# Supplementary Note: Computed mutations in a minibinder against a Bacillota ASCH domain-containing protein

The target was an ASCH domain-containing protein from Bacillota, and the binder was a 72-residue minibinder. The surface it covered is mixed. An apolar patch, formed by strand residues and the start of the target chain, lies beside scattered lysines, arginines and acids, with a groove of loop and helix residues at one end. All structures and rankings here came from computer prediction, and no binding was measured in an assay.

Target sequence: MKALNFYSTVYQANLLAAEKRCTIRLGDKRDKYREGDLVWVTYGNRFEPRQKLFTAVIDRVVVKQLGELTAEELQAEDANLKHPEELARFLERIYNRPVTADETVSAIFFSRVLE

Starting binder sequence: MKVLKSTFQRLNPSGNSATVVERVTVEENGKIYVIINVFKYDKKKGELYSTGKTYRFLKSDEENIKDDDDEQ

Predicted starting complex, target first:
């Protein structure tokens, strides 16, 4: 079973509260995450053991350029996002490299499975 | 094999179908396993069918999850 891992403690709270229902990743992730797949949603720093928060089902994967993201897609990732440029700056901090509106991104929508 | 827990959950994303997940926790030969089956529910026909997606793993595997390159 594959994982969706998150670094930020802000995401842990939002994920547990069901406020975060989408993650937007750089690249085309359609081969890794497919509708109906189960994943472990996890929290942890790189090179450390990962804590499972919950199991989830992938609802859909939308692949497009970052600049083409809609307000609905952005707000599913983070309710405070309004424009793709804000997401680009956020992703630059996570990936430690430049991120432009022409970048291919995957919006991965998921639902929590009861355990 | 002894069933310890069984859950059956319907997830209702928009559209004409829903995802249905069956999660079963079993004990076999002194070990605890999780079995998950994924189905689609056709809302129009009222029918449930298998997606062929089935997962079986040791419950302890959920405590020692390995690295994945897709991180945020």
């Amino acid at each position: 079973m594959k994982a969706l891992n998150f670094y930020s403690t802000v995401y842990q709270a939002n994920l547990l509260a069901a406020e975060k229902r989408c993650t937007i990743r750089l690249g085309d992730k359609r081969d890794k995450y497919r509708e109906g797949d189960l994943v472990w949603v996890t929290y942890g720093n790189r090179f450390e053991p990962r804590q499972k928060l919950f199991t989830a089902v992938i609802d859909r994967v939308v692949v497009k350029q970052l600049g083409e993201l809609t307000a609905e897609e952005l707000q599913a990732e983070d309710a405070n996002l309004k424009h793709p440029e804000e997401l680009a700056r956020f992703l630059e901090r996570i990936y430690n490299r430049p991120v432009t509106a022409d970048e291919t991104v995957s919006a991965i929508f998921f639902s929590r499975v009861l355990e | 094999m002894k069933v310890l827990k069984s859950t059956f959950q319907r997830l209702n994303p928009s559209g004409n179908s829903a995802t249905v997940v069956e999660r079963v926790t079993v004990e076999e030969n002194g070990k605890i396993y999780v079995i998950i089956n994924v189905f689609k529910y056709d809302k129009k026909k009222g029918e449930l069918y298998s997606t062929g997606k089935t997962y079986r793993f040791l419950k302890s595997d959920e405590e020692n999850i390995k690295d994945d390159d897709d991180e945020q």

In the starting model, binder residues Ile36, Val38, Tyr55 and Phe57 lay over the apolar patch around the target's Met1, Leu38 and Trp40. Binder Lys53 and Glu62 paired with target Asp37 and Lys52, and the binder's acidic C-terminal tail ran past target Lys29, Lys32 and Arg50. Each mutant below was built on the current lead, which at first was this starting design.

## 1. Asp61Ser

Asp61, on the binder's helix, only grazed target Trp40. The mutation to serine was predicted to be neutral, and the current lead was kept. Ser61 made the same glancing contact, so there was probably little interaction here to lose.

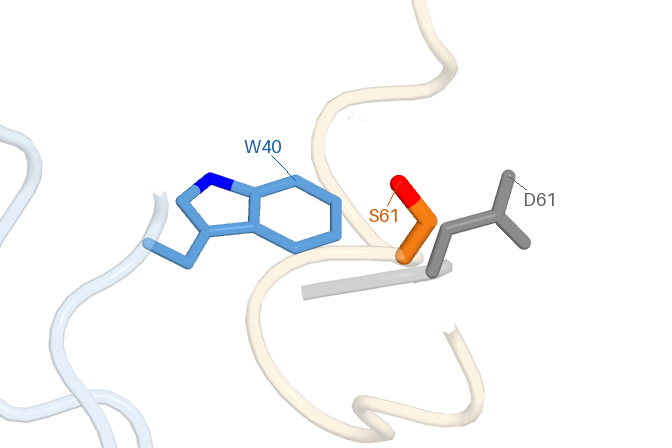
Asp61Ser near target Trp40, with the old side chain in gray, the new one in orange and the target residue in blue. Only one of the repeated predictions is pictured each time, with dashes for its possible hydrogen bonds; the text goes by what most predictions agree on, which may be fewer bonds.

## 2. Asp67Glu

Asp67, in the C-terminal loop, formed a salt bridge with target Arg50. Its replacement by glutamate ranked about level with the current lead, which did not change. Glu67 paired with Arg46 instead and packed against Arg46, Phe47 and Arg50. The retained negative charge probably suited either arginine.

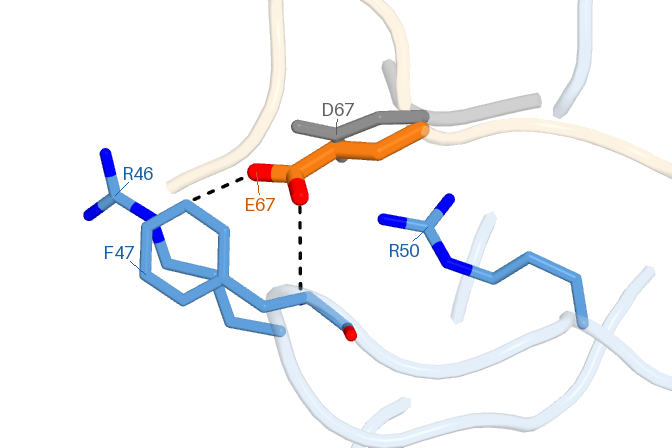
Asp67Glu beside target Arg46, Phe47 and Arg50.

## 3. Tyr55Val, Phe57Glu and Gln72Tyr

Tyr55 packed on target Met1 and Leu38, and its side chain hydrogen-bonded to the backbone of Leu38. Phe57 packed on Met1 and Trp40. Gln72, at the chain end, hydrogen-bonded to Asn5, Tyr7, Thr23, Ile24 and Glu77 and packed on Tyr11, Arg25 and Ile94. With all three mutated, the binder ranked far worse in silico, and the lead stayed in place. The model gave no reliable placement, so new contacts could not be read. Putting a charge on an apolar patch may have contributed, but the three effects cannot be separated.

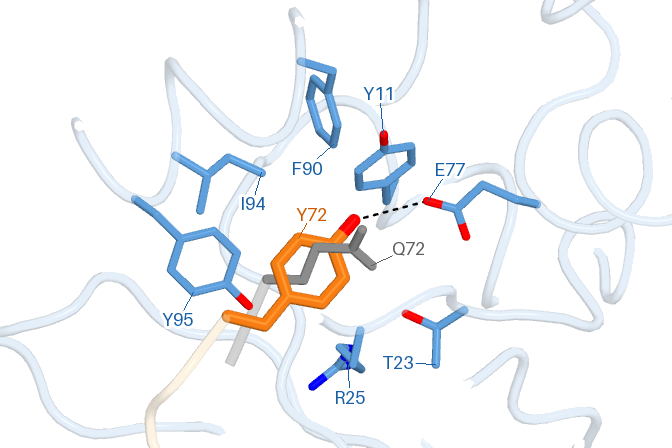
Gln72Tyr near target Tyr11, Thr23, Arg25, Glu77, Phe90, Ile94 and Tyr95.

## 4. Val38Glu, Tyr55Val and Phe57Arg

Val38, on a central strand, packed on target Leu38. Tyr55 and Phe57 had the contacts described above. This mutant was a far poorer predicted binder and was not adopted. Again the model could not place it with confidence. Two charged side chains facing apolar target residues offer a plausible reason, though no single mutation can be blamed.

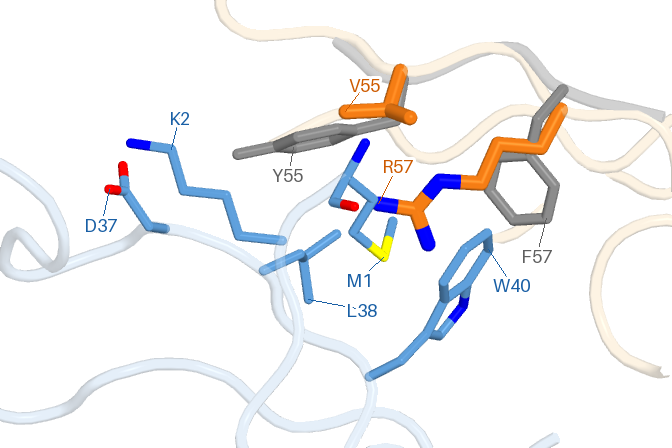
Phe57Arg and Tyr55Val, laid onto the earlier design's pose, near target Met1, Lys2, Asp37, Leu38 and Trp40.

## 5. Leu11Val, Asn12Ser and Glu71Gln

Leu11, on the first strand, packed on target Val57 and Ser111, while its neighbor Asn12 had no lasting contact. Glu71, in the tail, packed on and hydrogen-bonded to Tyr7, formed a salt bridge with Arg50, and made a hydrogen bond from its backbone to Tyr95. The triple mutant outperformed the current lead in silico, so all three mutations were carried forward. Val11 kept only the Ser111 contact, Ser12 touched nothing steadily, and Gln71 kept its packing on Tyr7 and its backbone bond to Tyr95. These contacts do not explain the gain, and it cannot be assigned to one mutation.

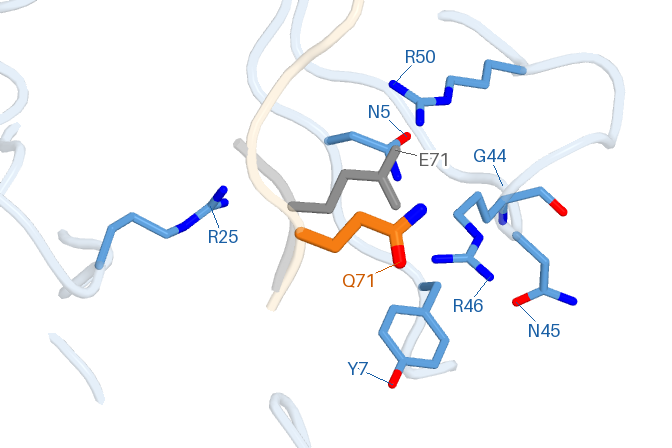
Glu71Gln near target Asn5, Tyr7, Arg25, Gly44, Asn45, Arg46 and Arg50.

## 6. Phe57Tyr

Phe57 still packed on target Met1 and Trp40. Exchanging it for tyrosine was predicted to be beneficial, and Tyr57 entered the current lead. The new ring packed on the same two residues. Elsewhere, Ile65 gained a backbone-to-backbone hydrogen bond with Arg50, and Asp67 packed on Ala3. Tyrosine preserved the aromatic surface, but no bond from its added hydroxyl was seen, so the source of the gain remains uncertain.

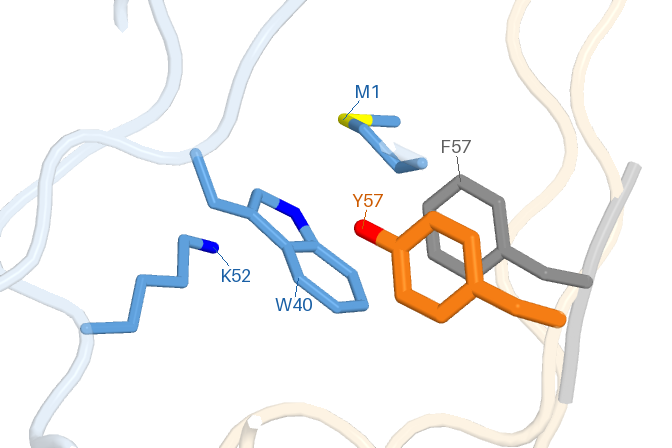
Phe57Tyr near target Met1, Trp40 and Lys52.

## 7. Tyr55Leu, Asp69Asn and Asp70Ala

Tyr55 had kept its packing on target Met1 and Leu38 and its bond to the Leu38 backbone. In the tail, Asp69 packed on Arg46 and formed a salt bridge with Arg50, while Asp70 paired with Lys29 and hydrogen-bonded to Arg25 through its own backbone. Together, the mutations were predicted to weaken binding greatly, and the lead was retained. Leu55 still packed on Met1 and Leu38 but lost the hydrogen bond, and neither Asn69 nor Ala70 held a steady contact. The loss of polar and charged partners probably mattered, in proportions this mutant cannot show.

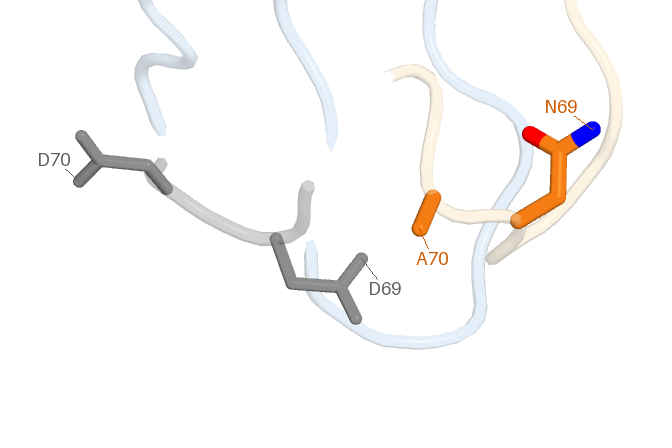
Asp69Asn and Asp70Ala, with the old binder laid onto the new pose and no target residue close enough to be drawn.

## 8. Tyr55Leu, Asp67Lys and Asp68Tyr

Tyr55 made the same contacts as before. Asp67 now hydrogen-bonded to the backbone of target Ala3, packed on that residue, and formed a salt bridge with Lys32. Asp68 lay at the margin of Lys32 and Arg50. The combination ranked far worse, leaving the current lead as it was. The binder's pose shifted. Leu55 kept its packing without the hydrogen bond, and Lys67 and Tyr68 found no stable partner. A lysine near the target's own basic residues was probably unfavorable, although the contributions remain entangled.

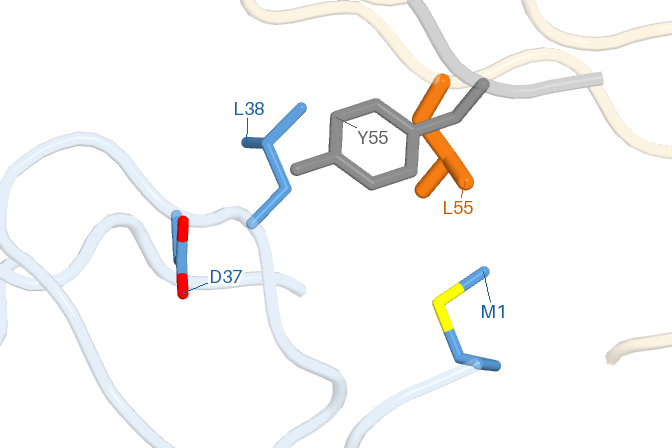
Tyr55Leu near target Met1, Asp37 and Leu38.

## 9. Glu62Asp

Glu62, on the helix, packed on target Trp40 and Lys52 and formed a salt bridge with Lys52, with the like-charged Glu115 close by. Shortening it to aspartate was predicted to be strongly deleterious, and Glu62 was kept. No trustworthy pose emerged from which to read contacts. Since the charge was unchanged, the shorter side chain may have reached Lys52 poorly.

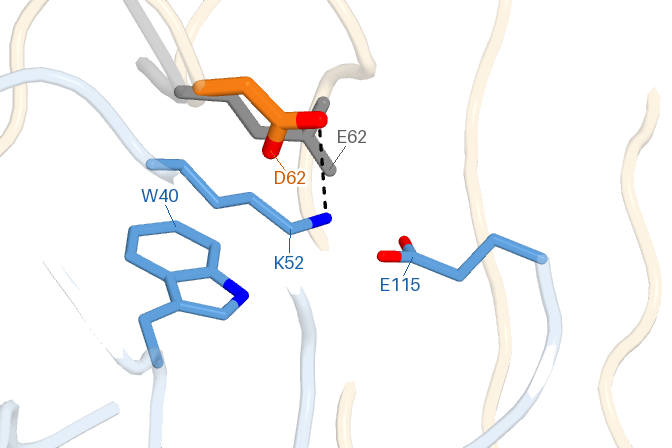
Glu62Asp near target Trp40, Lys52 and Glu115.

## 10. Lys53Phe

Lys53, in a loop, formed a salt bridge with target Asp37, hydrogen-bonded to the backbone of Glu35, and packed on Gly36. The phenylalanine mutant ranked worse than the current lead and was set aside. Phe53 retained only the packing on Gly36, and Ile65 lost its backbone bond with Arg50. New contacts from Gln9, Asp69 and Gln72 did not offset this in the ranking. The likely reason is that phenylalanine has no charge to pair with Asp37.

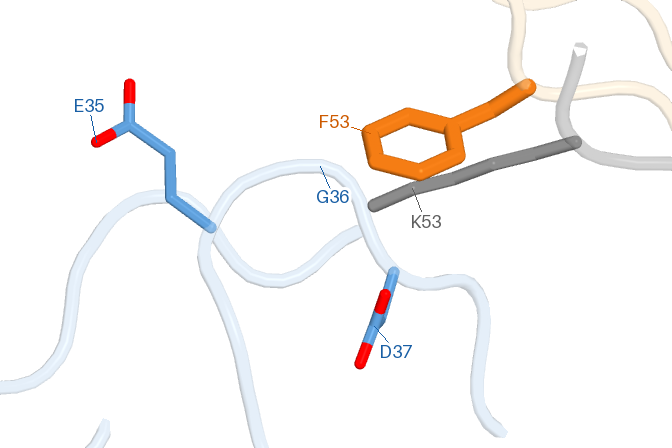
Lys53Phe near target Glu35, Gly36 and Asp37.

## 11. Asp69Gln

Asp69 packed on target Arg46 and formed a salt bridge with Arg50. Its mutation to glutamine made no appreciable difference to predicted binding, and Asp69 remained in the lead. Gln69 had no steady contact, but Ile65 and Asp67 now packed on Arg50, while Asp67 left Ala3. Those neighboring contacts may have made up for the lost charge pair.

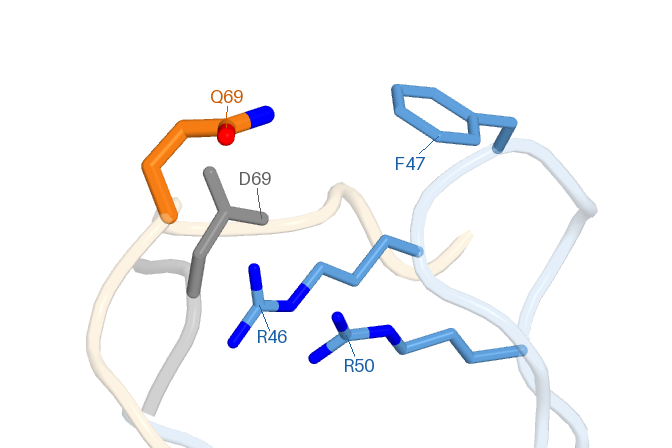
Asp69Gln near target Arg46, Phe47 and Arg50.

## 12. Arg23Lys, Lys53Tyr and Asp68Ser

Arg23, on the second strand, formed a salt bridge with target Glu115 and packed on it, with the like-charged Lys52 nearby. Lys53 had its contacts with Glu35, Gly36 and Asp37, and Asp68 brushed Lys32 and Arg50. This triple mutant was a poorer predicted binder, so none of its mutations was adopted. Lys23 kept the salt bridge, and Ser68 gained hydrogen bonds to Lys32 and Arg50, but Tyr53 made no lasting contact. Losing the lysine's charge at position 53 is a plausible cause, not one this mutant could isolate.

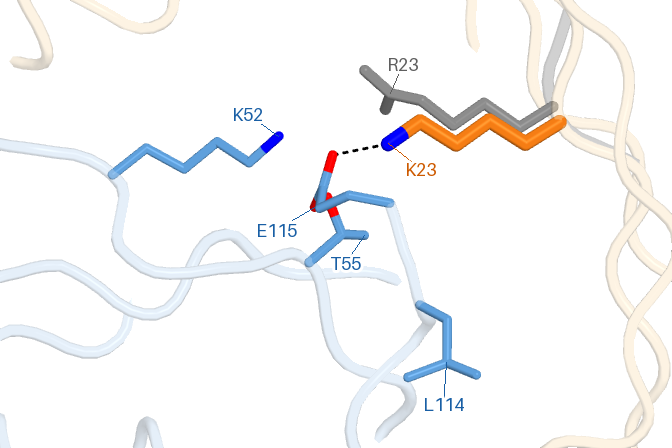
Arg23Lys near target Lys52, Thr55, Leu114 and Glu115.

## 13. Lys53Tyr

Here the mutation at Lys53, the partner of target Glu35, Gly36 and Asp37, was made alone. It underperformed the current lead in silico, and the lysine stayed. Tyr53 again held no steady contact. Val21 also lost its packing on Val113, and Ile65 its backbone bond with Arg50. As with phenylalanine, an uncharged ring probably could not replace the pairing with Asp37.

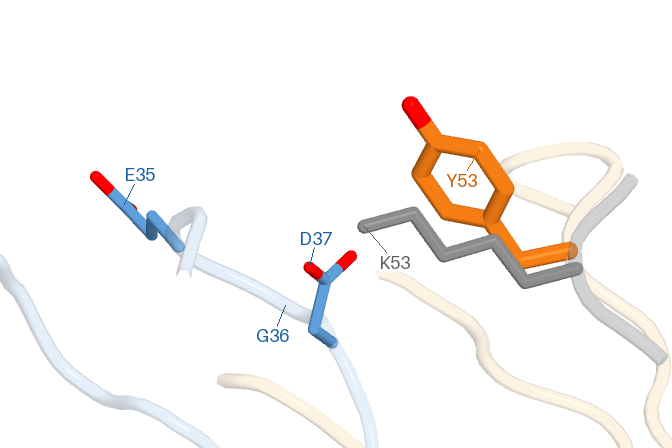
Lys53Tyr near target Glu35, Gly36 and Asp37.

## 14. Asp70Tyr

Asp70 formed a salt bridge with target Lys29 and a hydrogen bond from its backbone to Arg25. The tyrosine mutant ranked about the same, and the current lead was unchanged. Tyr70 merely skimmed Lys29 and Arg46, and Asp67 lost its packing on Ala3. The aspartate's charge pair, at a tail position, probably contributed little to the prediction.

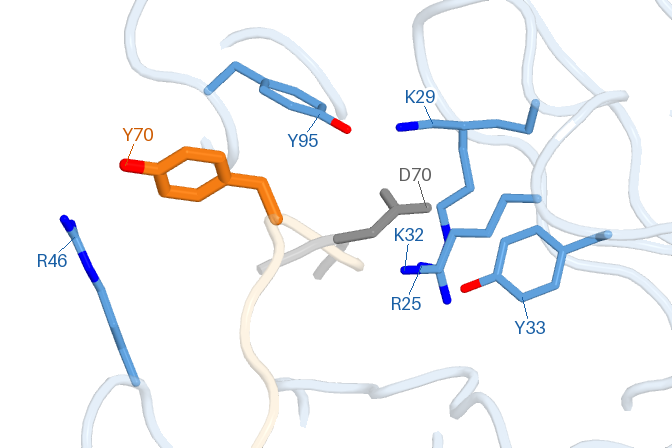
Asp70Tyr near target Arg25, Lys29, Lys32, Tyr33, Arg46 and Tyr95.

## 15. Glu62Gln

Glu62 paired with target Lys52 and packed on it and Trp40. Changing it to glutamine, close in size but uncharged, gave a mutant predicted to bind far more weakly, so the glutamate was retained. Gln62 kept the packing and hydrogen-bonded to Lys52, but the salt bridge was gone. Contacts made by Ile65 and Asp67 were also lost. A neutral partner for Lys52 was probably not enough.

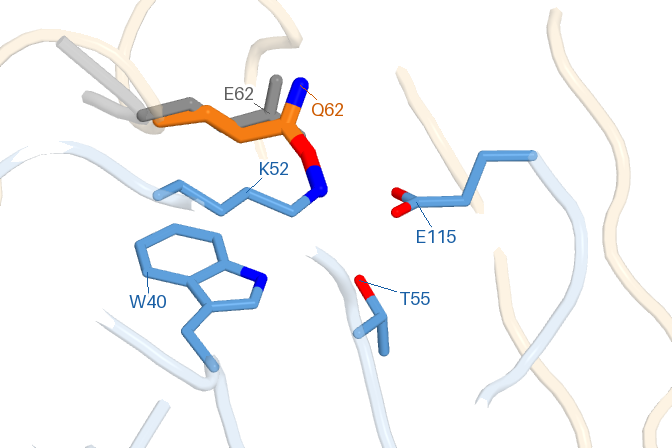
Glu62Gln near target Trp40, Lys52, Thr55 and Glu115.

## 16. Asp70Asn

Asp70, with its salt bridge to target Lys29 and backbone bond to Arg25, was next mutated to asparagine. Predicted binding was essentially unaffected, and the lead was not replaced. Asn70 sat at the fringe of Asn5, Tyr7 and Arg50. Ile65 gained packing on Arg50 as Gln72 lost its packing on Arg25. As with tyrosine, the charge at this position appeared dispensable.

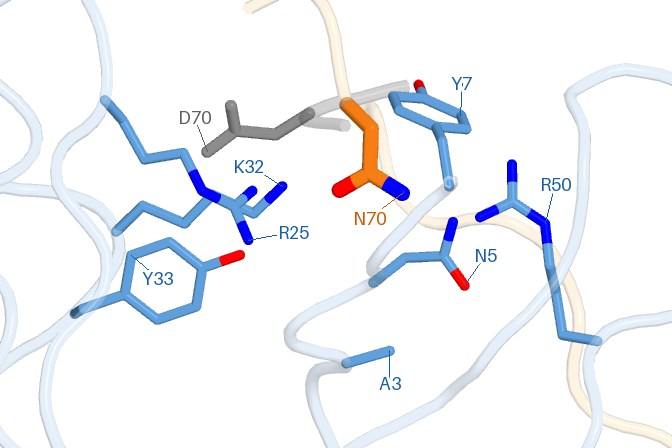
Asp70Asn near target Ala3, Asn5, Tyr7, Arg25, Lys32, Tyr33 and Arg50.

## 17. Ile36Phe

Ile36, on the third strand, packed on target Leu38 alone. The phenylalanine mutant ranked far better and became the current lead. Phe36 packed on Met1, Leu38 and Thr55, and Val21 now also reached Leu38, although Tyr57 no longer packed on Met1. The larger apolar ring probably covered more of this patch than isoleucine could.

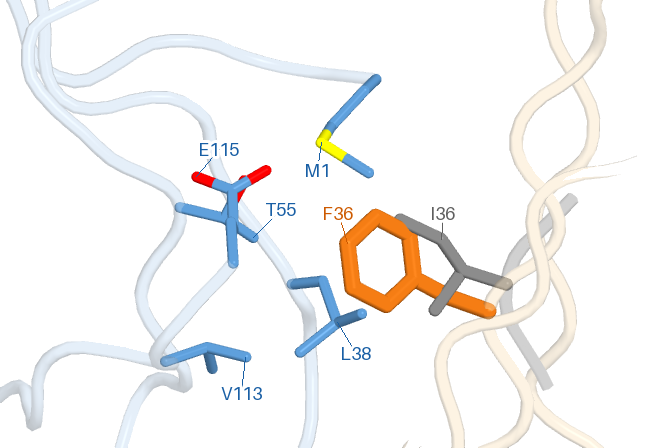
Ile36Phe near target Met1, Leu38, Thr55, Val113 and Glu115.

## 18. Lys40Ser, Asp61Gly and Gln71Met

Lys40, on the third strand, formed a salt bridge with target Glu35, and Asp61 grazed Trp40. Gln71 now hydrogen-bonded to Asn5 and packed on Asn5, Tyr7 and Arg46. Taken together, the mutations were predicted to be neutral, and none was adopted. Ser40 lost its partner, Gly61 still grazed Trp40, and Met71 packed on Arg46 with a backbone hydrogen bond to Tyr95. The lost contacts may have mattered little, or opposing effects may have canceled.

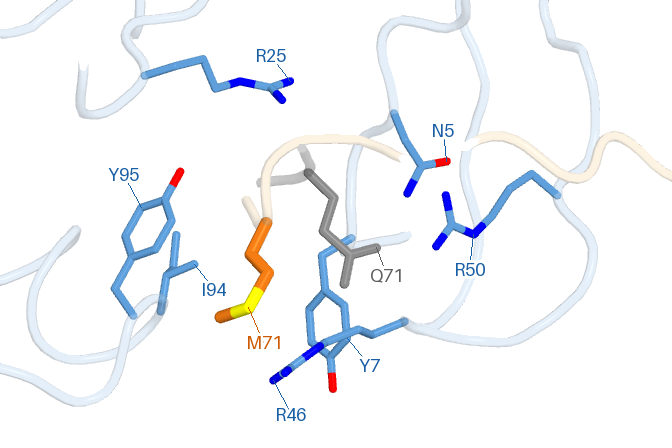
Gln71Met near target Asn5, Tyr7, Arg25, Arg46, Arg50, Ile94 and Tyr95.

## 19. Phe36Asn, Tyr55Phe and Asp69Arg

Phe36 packed on target Met1, Leu38 and Thr55. Tyr55 packed on Met1 and Leu38 and bonded to the Leu38 backbone, while Asp69 had no steady contact. The triple mutant ranked worse, and the lead stood. Asn36 touched only Leu38, Phe55 packed on Met1, Asp37 and Leu38 without the hydrogen bond, and Arg69 remained unengaged. A small polar residue in place of the Phe36 ring probably hurt, but the share due to Tyr55Phe is unknown.

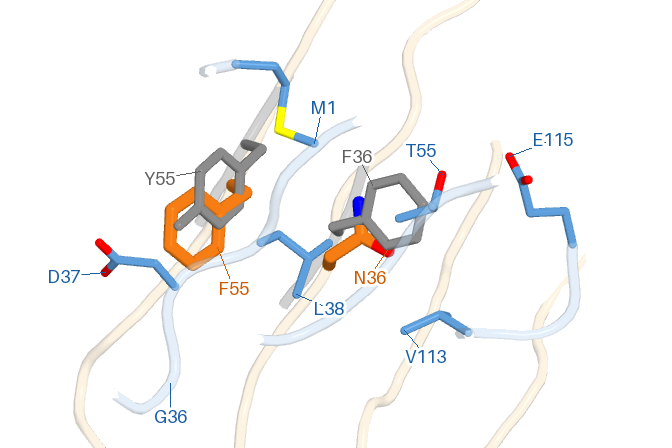
Tyr55Phe and Phe36Asn near target Met1, Gly36, Asp37, Leu38, Thr55, Val113 and Glu115.

## The final design

The best-ranked design was the lead established by Ile36Phe. It carried Leu11Val, Asn12Ser, Ile36Phe, Phe57Tyr and Glu71Gln, and it ranked far better than the starting design. Its interface was predicted with confidence, but whether it binds in reality is unknown.

Final binder sequence: MKVLKSTFQRVSPSGNSATVVERVTVEENGKIYVIFNVFKYDKKKGELYSTGKTYRYLKSDEENIKDDDDQQ

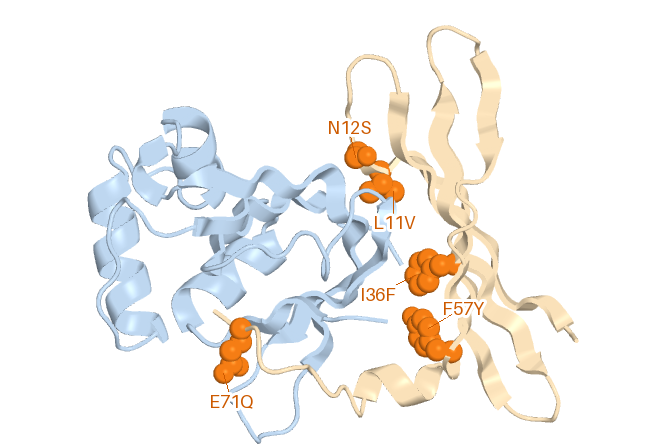
The whole final complex, with the target in pale blue, the binder in pale orange and the side chains that differ from the start as orange spheres.

## What this target wants from a binder

The predictions favored a binder that covers the target's Met1, Leu38, Trp40 and Thr55 with apolar and aromatic side chains, and places single charges opposite Lys52 and Asp37.

The clearest evidence came from mutations made alone. Position 62 called for glutamate: aspartate kept the charge and glutamine roughly the size, yet both ranked far worse. Position 53 called for lysine, since neither phenylalanine nor tyrosine replaced its pairing with Asp37. Position 36 favored a large apolar ring, and position 57 favored tyrosine over phenylalanine.

Other lessons are less certain. Tyr55 both packs and hydrogen-bonds, and every mutant that replaced it ranked lower, but always with other mutations present. Charged residues at positions 38 and 57 appeared only in combinations that failed, so they are best avoided on the apolar patch. The benefit of the changes at positions 11, 12 and 71 remains shared among them. Gln72 made many contacts, but its one replacement was never tested alone.

The predictions were more forgiving at the edges. Asp61, Asp69 and Asp70 each accepted an uncharged residue with little change, and Asp67 accepted glutamate. For this target, the computed rankings therefore favored attention to the apolar patch and its two flanking charge pairs before the acidic tail.